Antibody substitutions against the regulator YhcF

The starting design is an antibody Fv modelled against YhcF, a GntR-family DNA-binding transcriptional regulator from Ignavigranum ruoffiae. Its VH loops make most of the contact, on a largely helical, acid-rich surface, with VL alongside. All structures and changes in binding described here are computed, and none has been measured.

Target sequence: MKFDAQIPIYQQLIHQFKLAFVRGAYQPGASLPSRREIAQQLKINPNTVQKAFKEMEEQALIVTQANVPSQLTTDPERLAQLREEMVGQAVSQFVKEIRAMHISRQEAIEYLNKAEWSESVDDQD

Starting design: VH: EVQLVESGGGLVQPGGSLRLSCAASGFIVRSRVIHWVRQAPGKGLEWVAGIDAYKGYTYYADSVKGRFTISADTSKNTAYLQMNSLRAEDTAVYYCARKNYANKNVKMYWGQGTLVTVSS VL: DIQMTQSPSSLSASVGDRVTITCRASQDIRDYLAWYQQKPGKAPKLLISWADRLSSGVPSRFSGSGSGTDFTLTISSLQPEDFATYYCQQWQDIPYTFGQGTKVEIK

Backbone model:
Amino acid sequence: MKFDAQIPIYQQLIHQFKLAFVRGAYQPGASLPSRREIAQQLKINPNTVQKAFKEMEEQALIVTQANVPSQLTTDPERLAQLREEMVGQAVSQFVKEIRAMHISRQEAIEYLNKAEWSESVDDQD
Amino acid sequence: EVQLVESGGGLVQPGGSLRLSCAASGFIVRSRVIHWVRQAPGKGLEWVAGIDAYKGYTYYADSVKGRFTISADTSKNTAYLQMNSLRAEDTAVYYCARKNYANKNVKMYWGQGTLVTVSS
Amino acid sequence: DIQMTQSPSSLSASVGDRVTITCRASQDIRDYLAWYQQKPGKAPKLLISWADRLSSGVPSRFSGSGSGTDFTLTISSLQPEDFATYYCQQWQDIPYTFGQGTKVEIK
Repeated sequence: MKFDAQIPIYQQLIHQFKLAFVRGAYQPGASLPSRREIAQQLKINPNTVQKAFKEMEEQALIVTQANVPSQLTTDPERLAQLREEMVGQAVSQFVKEIRAMHISRQEAIEYLNKAEWSESVDDQD
Repeated sequence: EVQLVESGGGLVQPGGSLRLSCAASGFIVRSRVIHWVRQAPGKGLEWVAGIDAYKGYTYYADSVKGRFTISADTSKNTAYLQMNSLRAEDTAVYYCARKNYANKNVKMYWGQGTLVTVSS
Repeated sequence: DIQMTQSPSSLSASVGDRVTITCRASQDIRDYLAWYQQKPGKAPKLLISWADRLSSGVPSRFSGSGSGTDFTLTISSLQPEDFATYYCQQWQDIPYTFGQGTKVEIK
């Protein structure tokens, strides 16, 4: 995993877990890797991983219990809201950039309708 | 502003059918889980059904399984509860509801309810 | 299904009294417990989530405690607007069952 130096590592870790949760890489109630395993594998400070886990727990995304690994929430409604939040963040960033180029809503929709939905191809025209 | 408005309640005979609607505004129904909760006159609350329209998952209480079907129409931003083989014990006010999380600070949104009466 | 048992089913109290309502789950639900207030003819109002987290706009005289199977809702000093029926609901597993309710009446 490659970290952006301008963003706190714990926030980037939370973002990657959120993507994994939305993609279904963890089933509801599934155990996450331990904080120590993550810190060792990513070669980062264990306190950074702990901060990420603490914030995810406060966001009701994970459940922590004594002497067991942290688990993804079983709450389908929390997971549905996470998906909406992640999509909304992406849309908000898109709209911000499009508006900075003085592109109208209708033009933006036309660009989206024409856009390649594959990550492997840039438009070469 | 988030709003939920139920409709479609009324009087129906035992064995009959009725479809309830939960019209949503201020959010996209497909993006959230919508719940139905009912309350028989003078009785407590009973969770009935839920839908995650994005995933296509539906959930039912045992008391209604096989008789009720929850669905959503994304184009109308509306969830539905199709109630078949109705019984006297299905007589209730039916509410639709959803949750919103701000971290662990939860807020509930409820409709005003729609009365279903099952009587001969 | 997880059964939720409230106690008492009703109680009478005066303004200013401390009121305690309990809720027991038939199995461990961790802190996945909500408390609701309902007045006649109205939709329920969420008071507490996660057993002890007060919802926005709910007066601080309401508090919740417990985890696992035994939970308590406390009203520290009952006010005239608190005469209502109170429900617990578990959020651990579908179906999301409610307790049978506790009616709080004026003495």

Numbering runs sequentially along each chain, not by an antibody scheme. Binder residues are marked VH or VL, and all others belong to the target. In CDR-H3, VH Lys99 forms salt bridges with Asp75 and Glu77, VH Tyr101 lies along Glu77, Arg78 and Gln81, and VH Lys104 meets Glu58. In CDR-H1, VH Arg32 pairs with Glu84 and VH His35 hydrogen-bonds to Glu77. Each round is compared with the working design, the best one so far.

Q: What does VH Lys104Gly do?

A: It is predicted to impair binding greatly. This CDR-H3 lysine rests against Glu58 and Ala60 and makes a backbone hydrogen bond with Glu58. Glycine removes the side chain and may loosen the loop, but the variant has no reliable pose in which to check this.

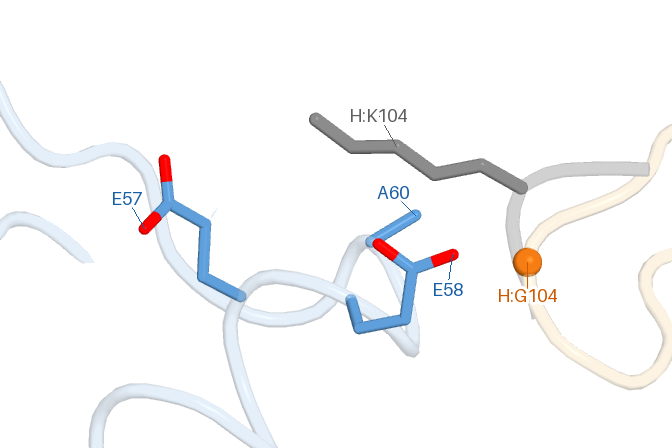
VH Lys104Gly overlaid on the earlier pose near Glu58 and Ala60, with the old side chain gray, the new one orange and target residues blue. Dashes in these pictures mark polar contacts in a single prediction; the text counts only contacts that most of the models share.

Q: How does VH Tyr59Arg fare?

A: The variant is predicted to bind much more weakly and cannot be placed with confidence. The CDR-H2 tyrosine only grazes Pro76, so its target contact does not explain so large a loss.

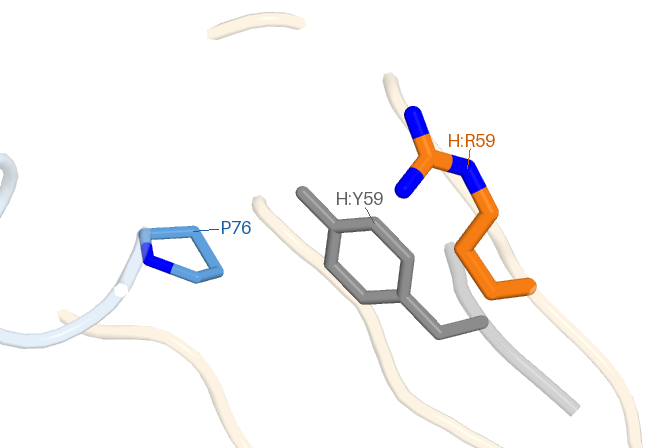
VH Tyr59Arg, shown with Pro76.

Q: What follows from VH Asn100Phe with VH Tyr101Arg?

A: Together they are predicted to impair binding severely, leaving the pose uncertain. VH Asn100 just brushes Gln81, whereas VH Tyr101 hydrogen-bonds to Asp75 and, through a backbone bond, to Gln81, besides lying along the helix. Arginine may replace that flat ring poorly, though either substitution could be responsible.

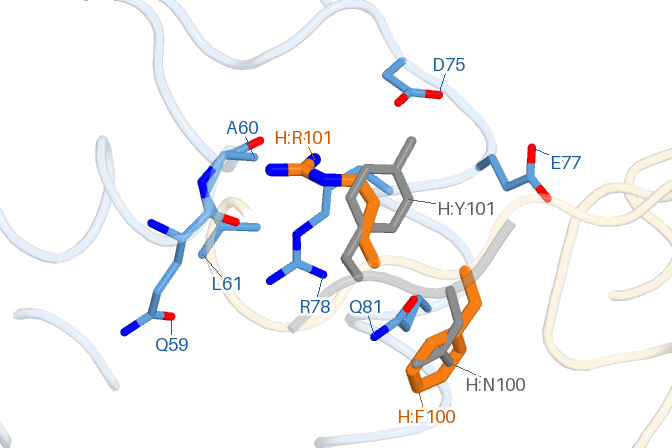
VH Asn100Phe and VH Tyr101Arg overlaid on the earlier pose near Asp75, Glu77, Arg78 and Gln81.

Q: And VH Arg32Tyr with VH Lys99Ala?

A: This pair is predicted to bind far more weakly, with no dependable pose. Neither replacement can form the original salt bridges, from VH Arg32 to Glu84 and from VH Lys99 to Asp75 and Glu77. Losing positive charge opposite these acids is a plausible cause.

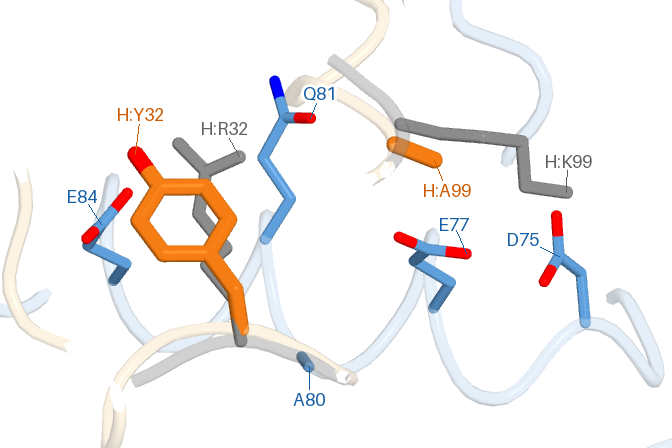
VH Arg32Tyr and VH Lys99Ala overlaid on the earlier pose near Asp75, Glu77 and Glu84.

Q: What happens with VH Arg32Val, VH Tyr59His and VL Arg53Asp?

A: The trio is predicted to impair binding greatly, and its placement is unresolved. Valine cannot pair with Glu84, histidine alters a marginal contact with Pro76, and aspartate puts an acid in CDR-L2 where arginine skims Glu58. The charge changes look unfavorable, but their effects cannot be separated.

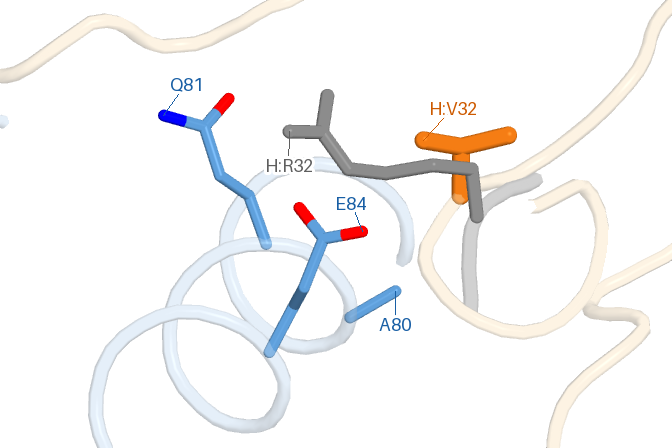
VH Arg32Val overlaid on the earlier pose near Ala80, Gln81 and Glu84.

Q: How do VH Lys99Val and VL Tyr32Gly affect the design?

A: It is predicted to bind much more weakly, and no trustworthy pose emerges. Valine offers no charge to Asp75 or Glu77, while glycine removes the CDR-L1 ring that rests on Val63. Either loss may matter.

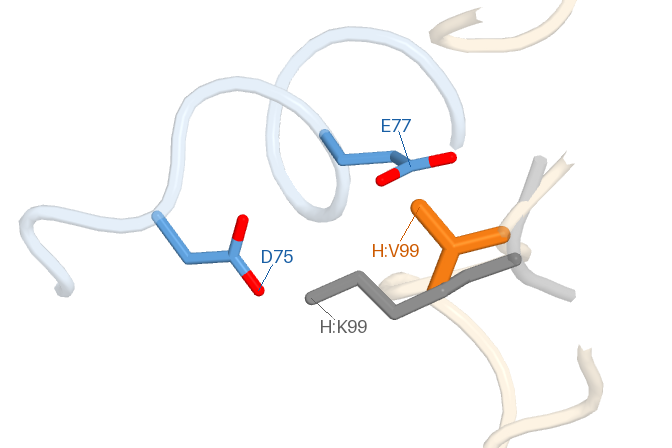
VH Lys99Val overlaid on the earlier pose near Asp75 and Glu77.

Q: What about VH Tyr54Glu with VL Arg30Tyr?

A: These are predicted to impair binding sharply, and the pose is in doubt. VH Tyr54 in CDR-H2 leans on Arg83, and VL Arg30 in CDR-L1 lightly touches Val63, Gln65, Gln71 and Thr74. Glutamate could in principle pair with Arg83, but it sacrifices the ring, and both substitutions make the binder more negative against an acidic surface.

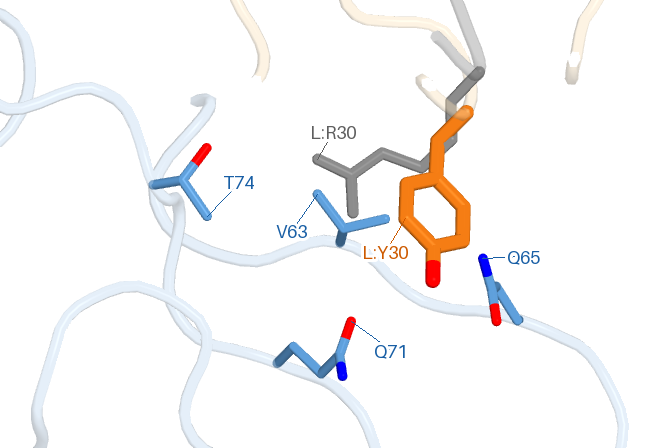
VL Arg30Tyr, shown with Val63, Gln65, Gln71 and Thr74.

Q: What comes of VH Lys99Phe, VH Asn103Thr and VL Tyr32Asn?

A: The combination is predicted to bind far more weakly, without a credible pose. The original residues meet Asp75 and Glu77, Gln59, and Val63, respectively. Phenylalanine adds bulk but cannot balance the acids, a likely cost, although the other substitutions may contribute.

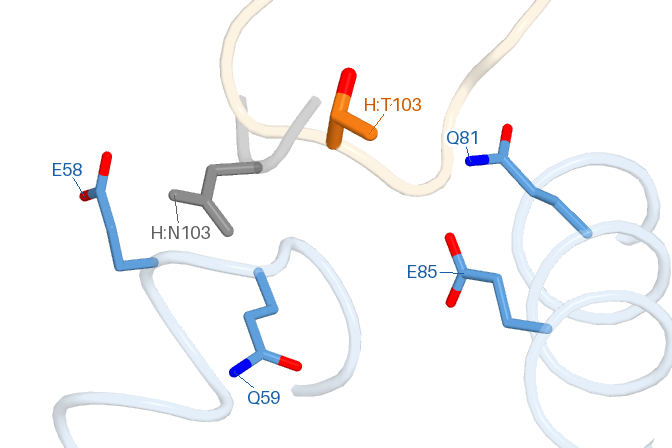
VH Asn103Thr overlaid on the earlier pose near Glu58 and Gln59.

Q: What is the effect of VH Val33Phe with VH Lys104Gly?

A: The pair is predicted to bind more tightly and becomes the working design. In CDR-H1, phenylalanine meets Pro76 and Glu77 as valine did, presumably with a broader surface. VH Gly104 keeps the backbone bond to Glu58 but gives up the lysine's packing, and VH Lys99 loses its bridge to Asp75. Since the glycine alone fares badly, the comparison points to phenylalanine as the helpful change and shows that context matters.

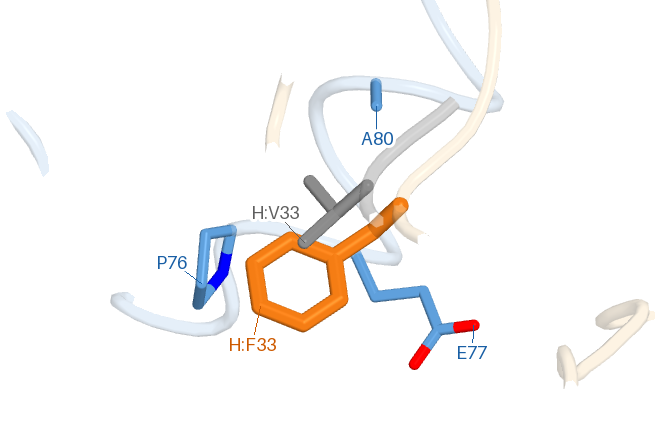
VH Val33Phe, shown with Pro76, Glu77 and Ala80.

Q: What does VH Asp52Tyr do?

A: It is predicted to improve binding and is carried forward. This CDR-H2 position trades a salt bridge with Arg83 for a ring against Ala80. VH Phe33 now reaches Ala80 too, and VH Tyr54 hydrogen-bonds to Arg83. Covering the small, nonpolar alanine seems to outweigh the lost bridge, along with the loss of a backbone hydrogen bond between VH Lys99 and Glu77 and of VL Arg30's contact with Val63.

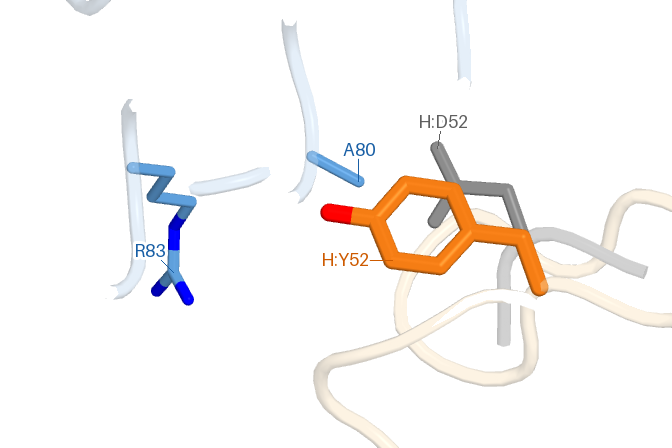
VH Asp52Tyr, shown with Ala80 and Arg83.

Q: How do VH Tyr101Lys and VH Gly104Ile fare?

A: The variant is predicted to bind much more weakly and has no convincing pose. Lysine lacks the ring that spans Glu77, Arg78 and Gln81, and may be repelled by Arg78. Branched isoleucine might also disturb the backbone bond to Glu58. The two effects are not isolated.

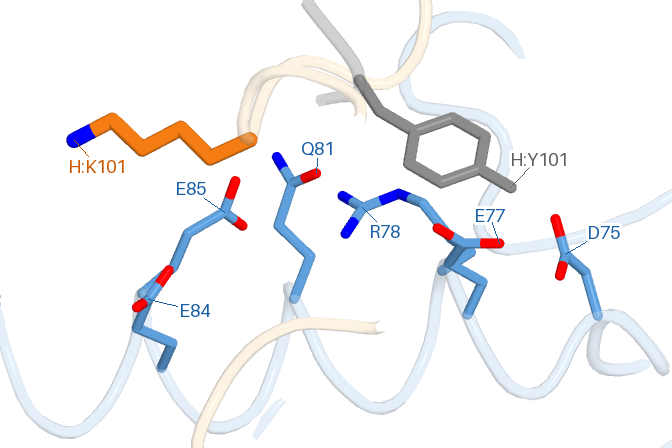
VH Tyr101Lys overlaid on the earlier pose near Asp75, Glu77, Arg78 and Gln81.

Q: And VH Ala102Leu with VH Asn103Arg?

A: They are predicted to improve binding, and both join the working design. Where asparagine by now only skims Glu58 and Gln59, arginine lies against Glu55 and Glu58 and forms a salt bridge with Glu55. Leucine grazes Glu58, whereas alanine had no stable contact, and VL Arg53 gains a bridge to Glu58. Better charge pairing with this helix probably helps, though neither substitution is tested alone.

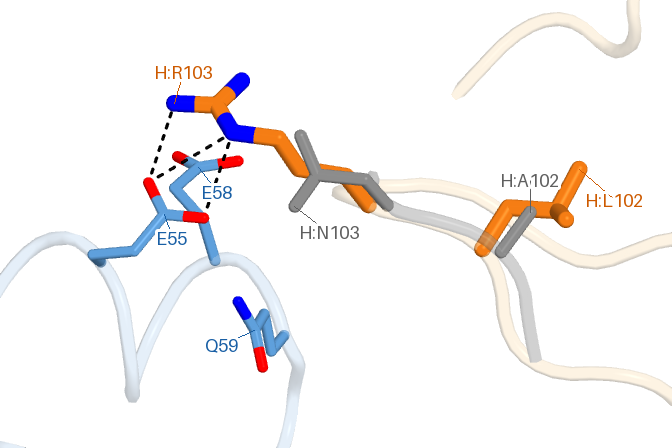
VH Ala102Leu and VH Asn103Arg, shown with Glu55, Glu58 and Gln59.

Q: What follows from VH Phe33Tyr with VH Tyr101Val?

A: This pair is predicted to impair binding greatly, leaving the placement unclear. The former adds a hydroxyl to the ring over Pro76, Glu77 and Ala80. The latter removes both a ring and the hydroxyl suited to bonding with Asp75. Losing VH Tyr101 is a recurring suspect, but always alongside another change.

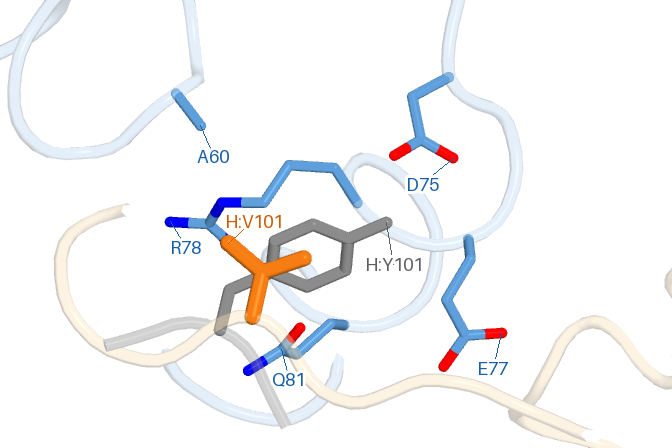
VH Tyr101Val overlaid on the earlier pose near Asp75, Glu77, Arg78 and Gln81.

Q: What happens with VH Ile28Leu, VH Asn105Thr and VL Pro95Glu?

A: The design is predicted to bind more tightly, so all three are kept. VH position 28 only brushes Glu84 before and after, and the other two never hold a target contact. In CDR-L3, however, VL Ile94 now settles against Pro76 and Glu77. Replacing the neighboring proline may let the loop shift, but the credit cannot be assigned.

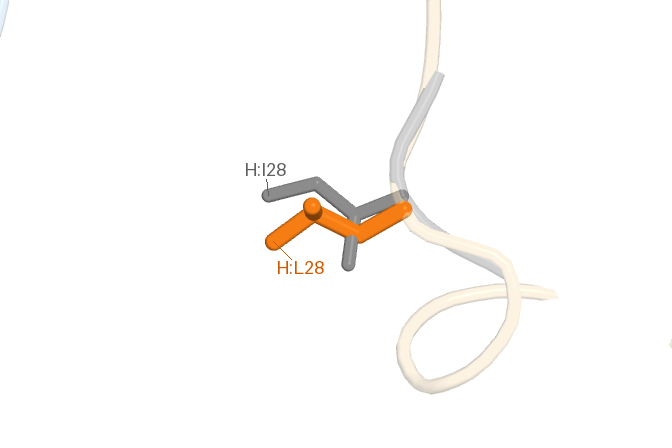
A close-up of VH Ile28Leu, with no target residue near enough to draw.

Q: What is the effect of VL Tyr96Phe?

A: It is predicted to bind more weakly. The CDR-L3 tyrosine hydrogen-bonds to Glu77, while phenylalanine keeps no lasting target contact. VH Tyr101 gains some packing with Asp75, apparently too little to compensate. Since only a hydroxyl is removed, the result suggests that this hydrogen bond matters.

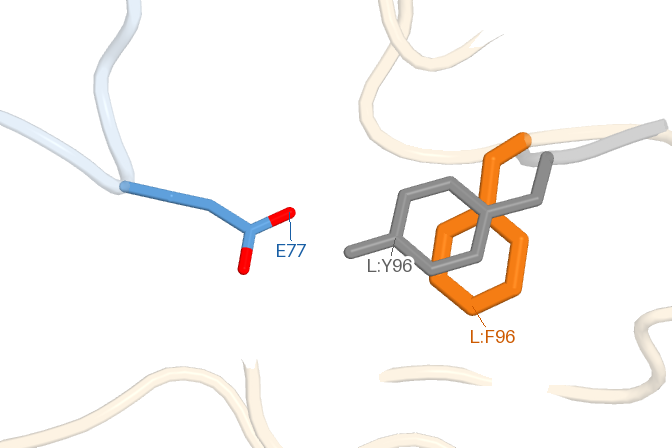
VL Tyr96Phe, shown with Glu77.

Q: How do VH Lys99Gln and VL Tyr96Val fare?

A: Together they are predicted to impair binding severely, with no reliable pose. Both original residues engage Glu77. Glutamine is polar but cannot form the lysine's salt bridge, and valine cannot supply the tyrosine's hydrogen bond, so the carboxylate is probably left poorly satisfied.

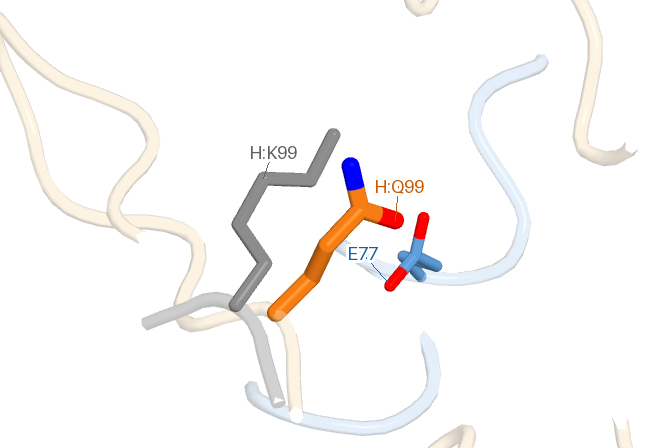
VH Lys99Gln overlaid on the earlier pose near Glu77.

The best design overall carries VH Ile28Leu, Val33Phe, Asp52Tyr, Ala102Leu, Asn103Arg, Lys104Gly and Asn105Thr, plus VL Pro95Glu. It is predicted to bind far more tightly than the starting design, and its interface is modelled with confidence.

Final design: VH: EVQLVESGGGLVQPGGSLRLSCAASGFLVRSRFIHWVRQAPGKGLEWVAGIYAYKGYTYYADSVKGRFTISADTSKNTAYLQMNSLRAEDTAVYYCARKNYLRGTVKMYWGQGTLVTVSS VL: DIQMTQSPSSLSASVGDRVTITCRASQDIRDYLAWYQQKPGKAPKLLISWADRLSSGVPSRFSGSGSGTDFTLTISSLQPEDFATYYCQQWQDIEYTFGQGTKVEIK

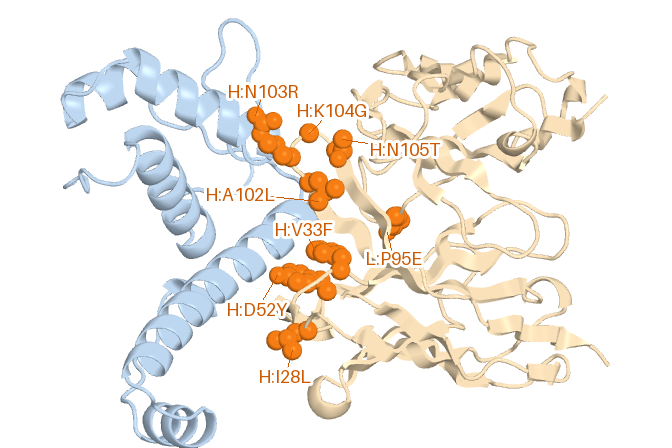
The final complex, with the target pale blue, the binder pale orange and side chains that differ from the start as orange spheres.

The predictions favor surrounding Glu77 with a positive charge at VH Lys99 and hydrogen-bonding partners at VH His35 and VL Tyr96. Nearby they favor rings: VH Phe33 and VH Tyr52 over Ala80, VH Tyr54 at Arg83, and VH Tyr101 along the helix from Asp75 to Gln81. VL Ile94 adds nonpolar cover at Pro76. Long, basic side chains suit the flanking acids, with VH Arg32 at Glu84, VH Arg103 at Glu55 and VL Arg53 at Glu58, which also bonds to the backbone of VH Gly104.

The predictions disfavor removing the VL Tyr96 hydroxyl or placing arginine at VH position 59. Every variant replacing VH Arg32, VH Lys99 or VH Tyr101 also fares poorly, though each carries other substitutions. Positive charge appears useful where it reaches an acid, but not everywhere: VH Arg30 remains close to the like-charged Arg83, a possible weak point.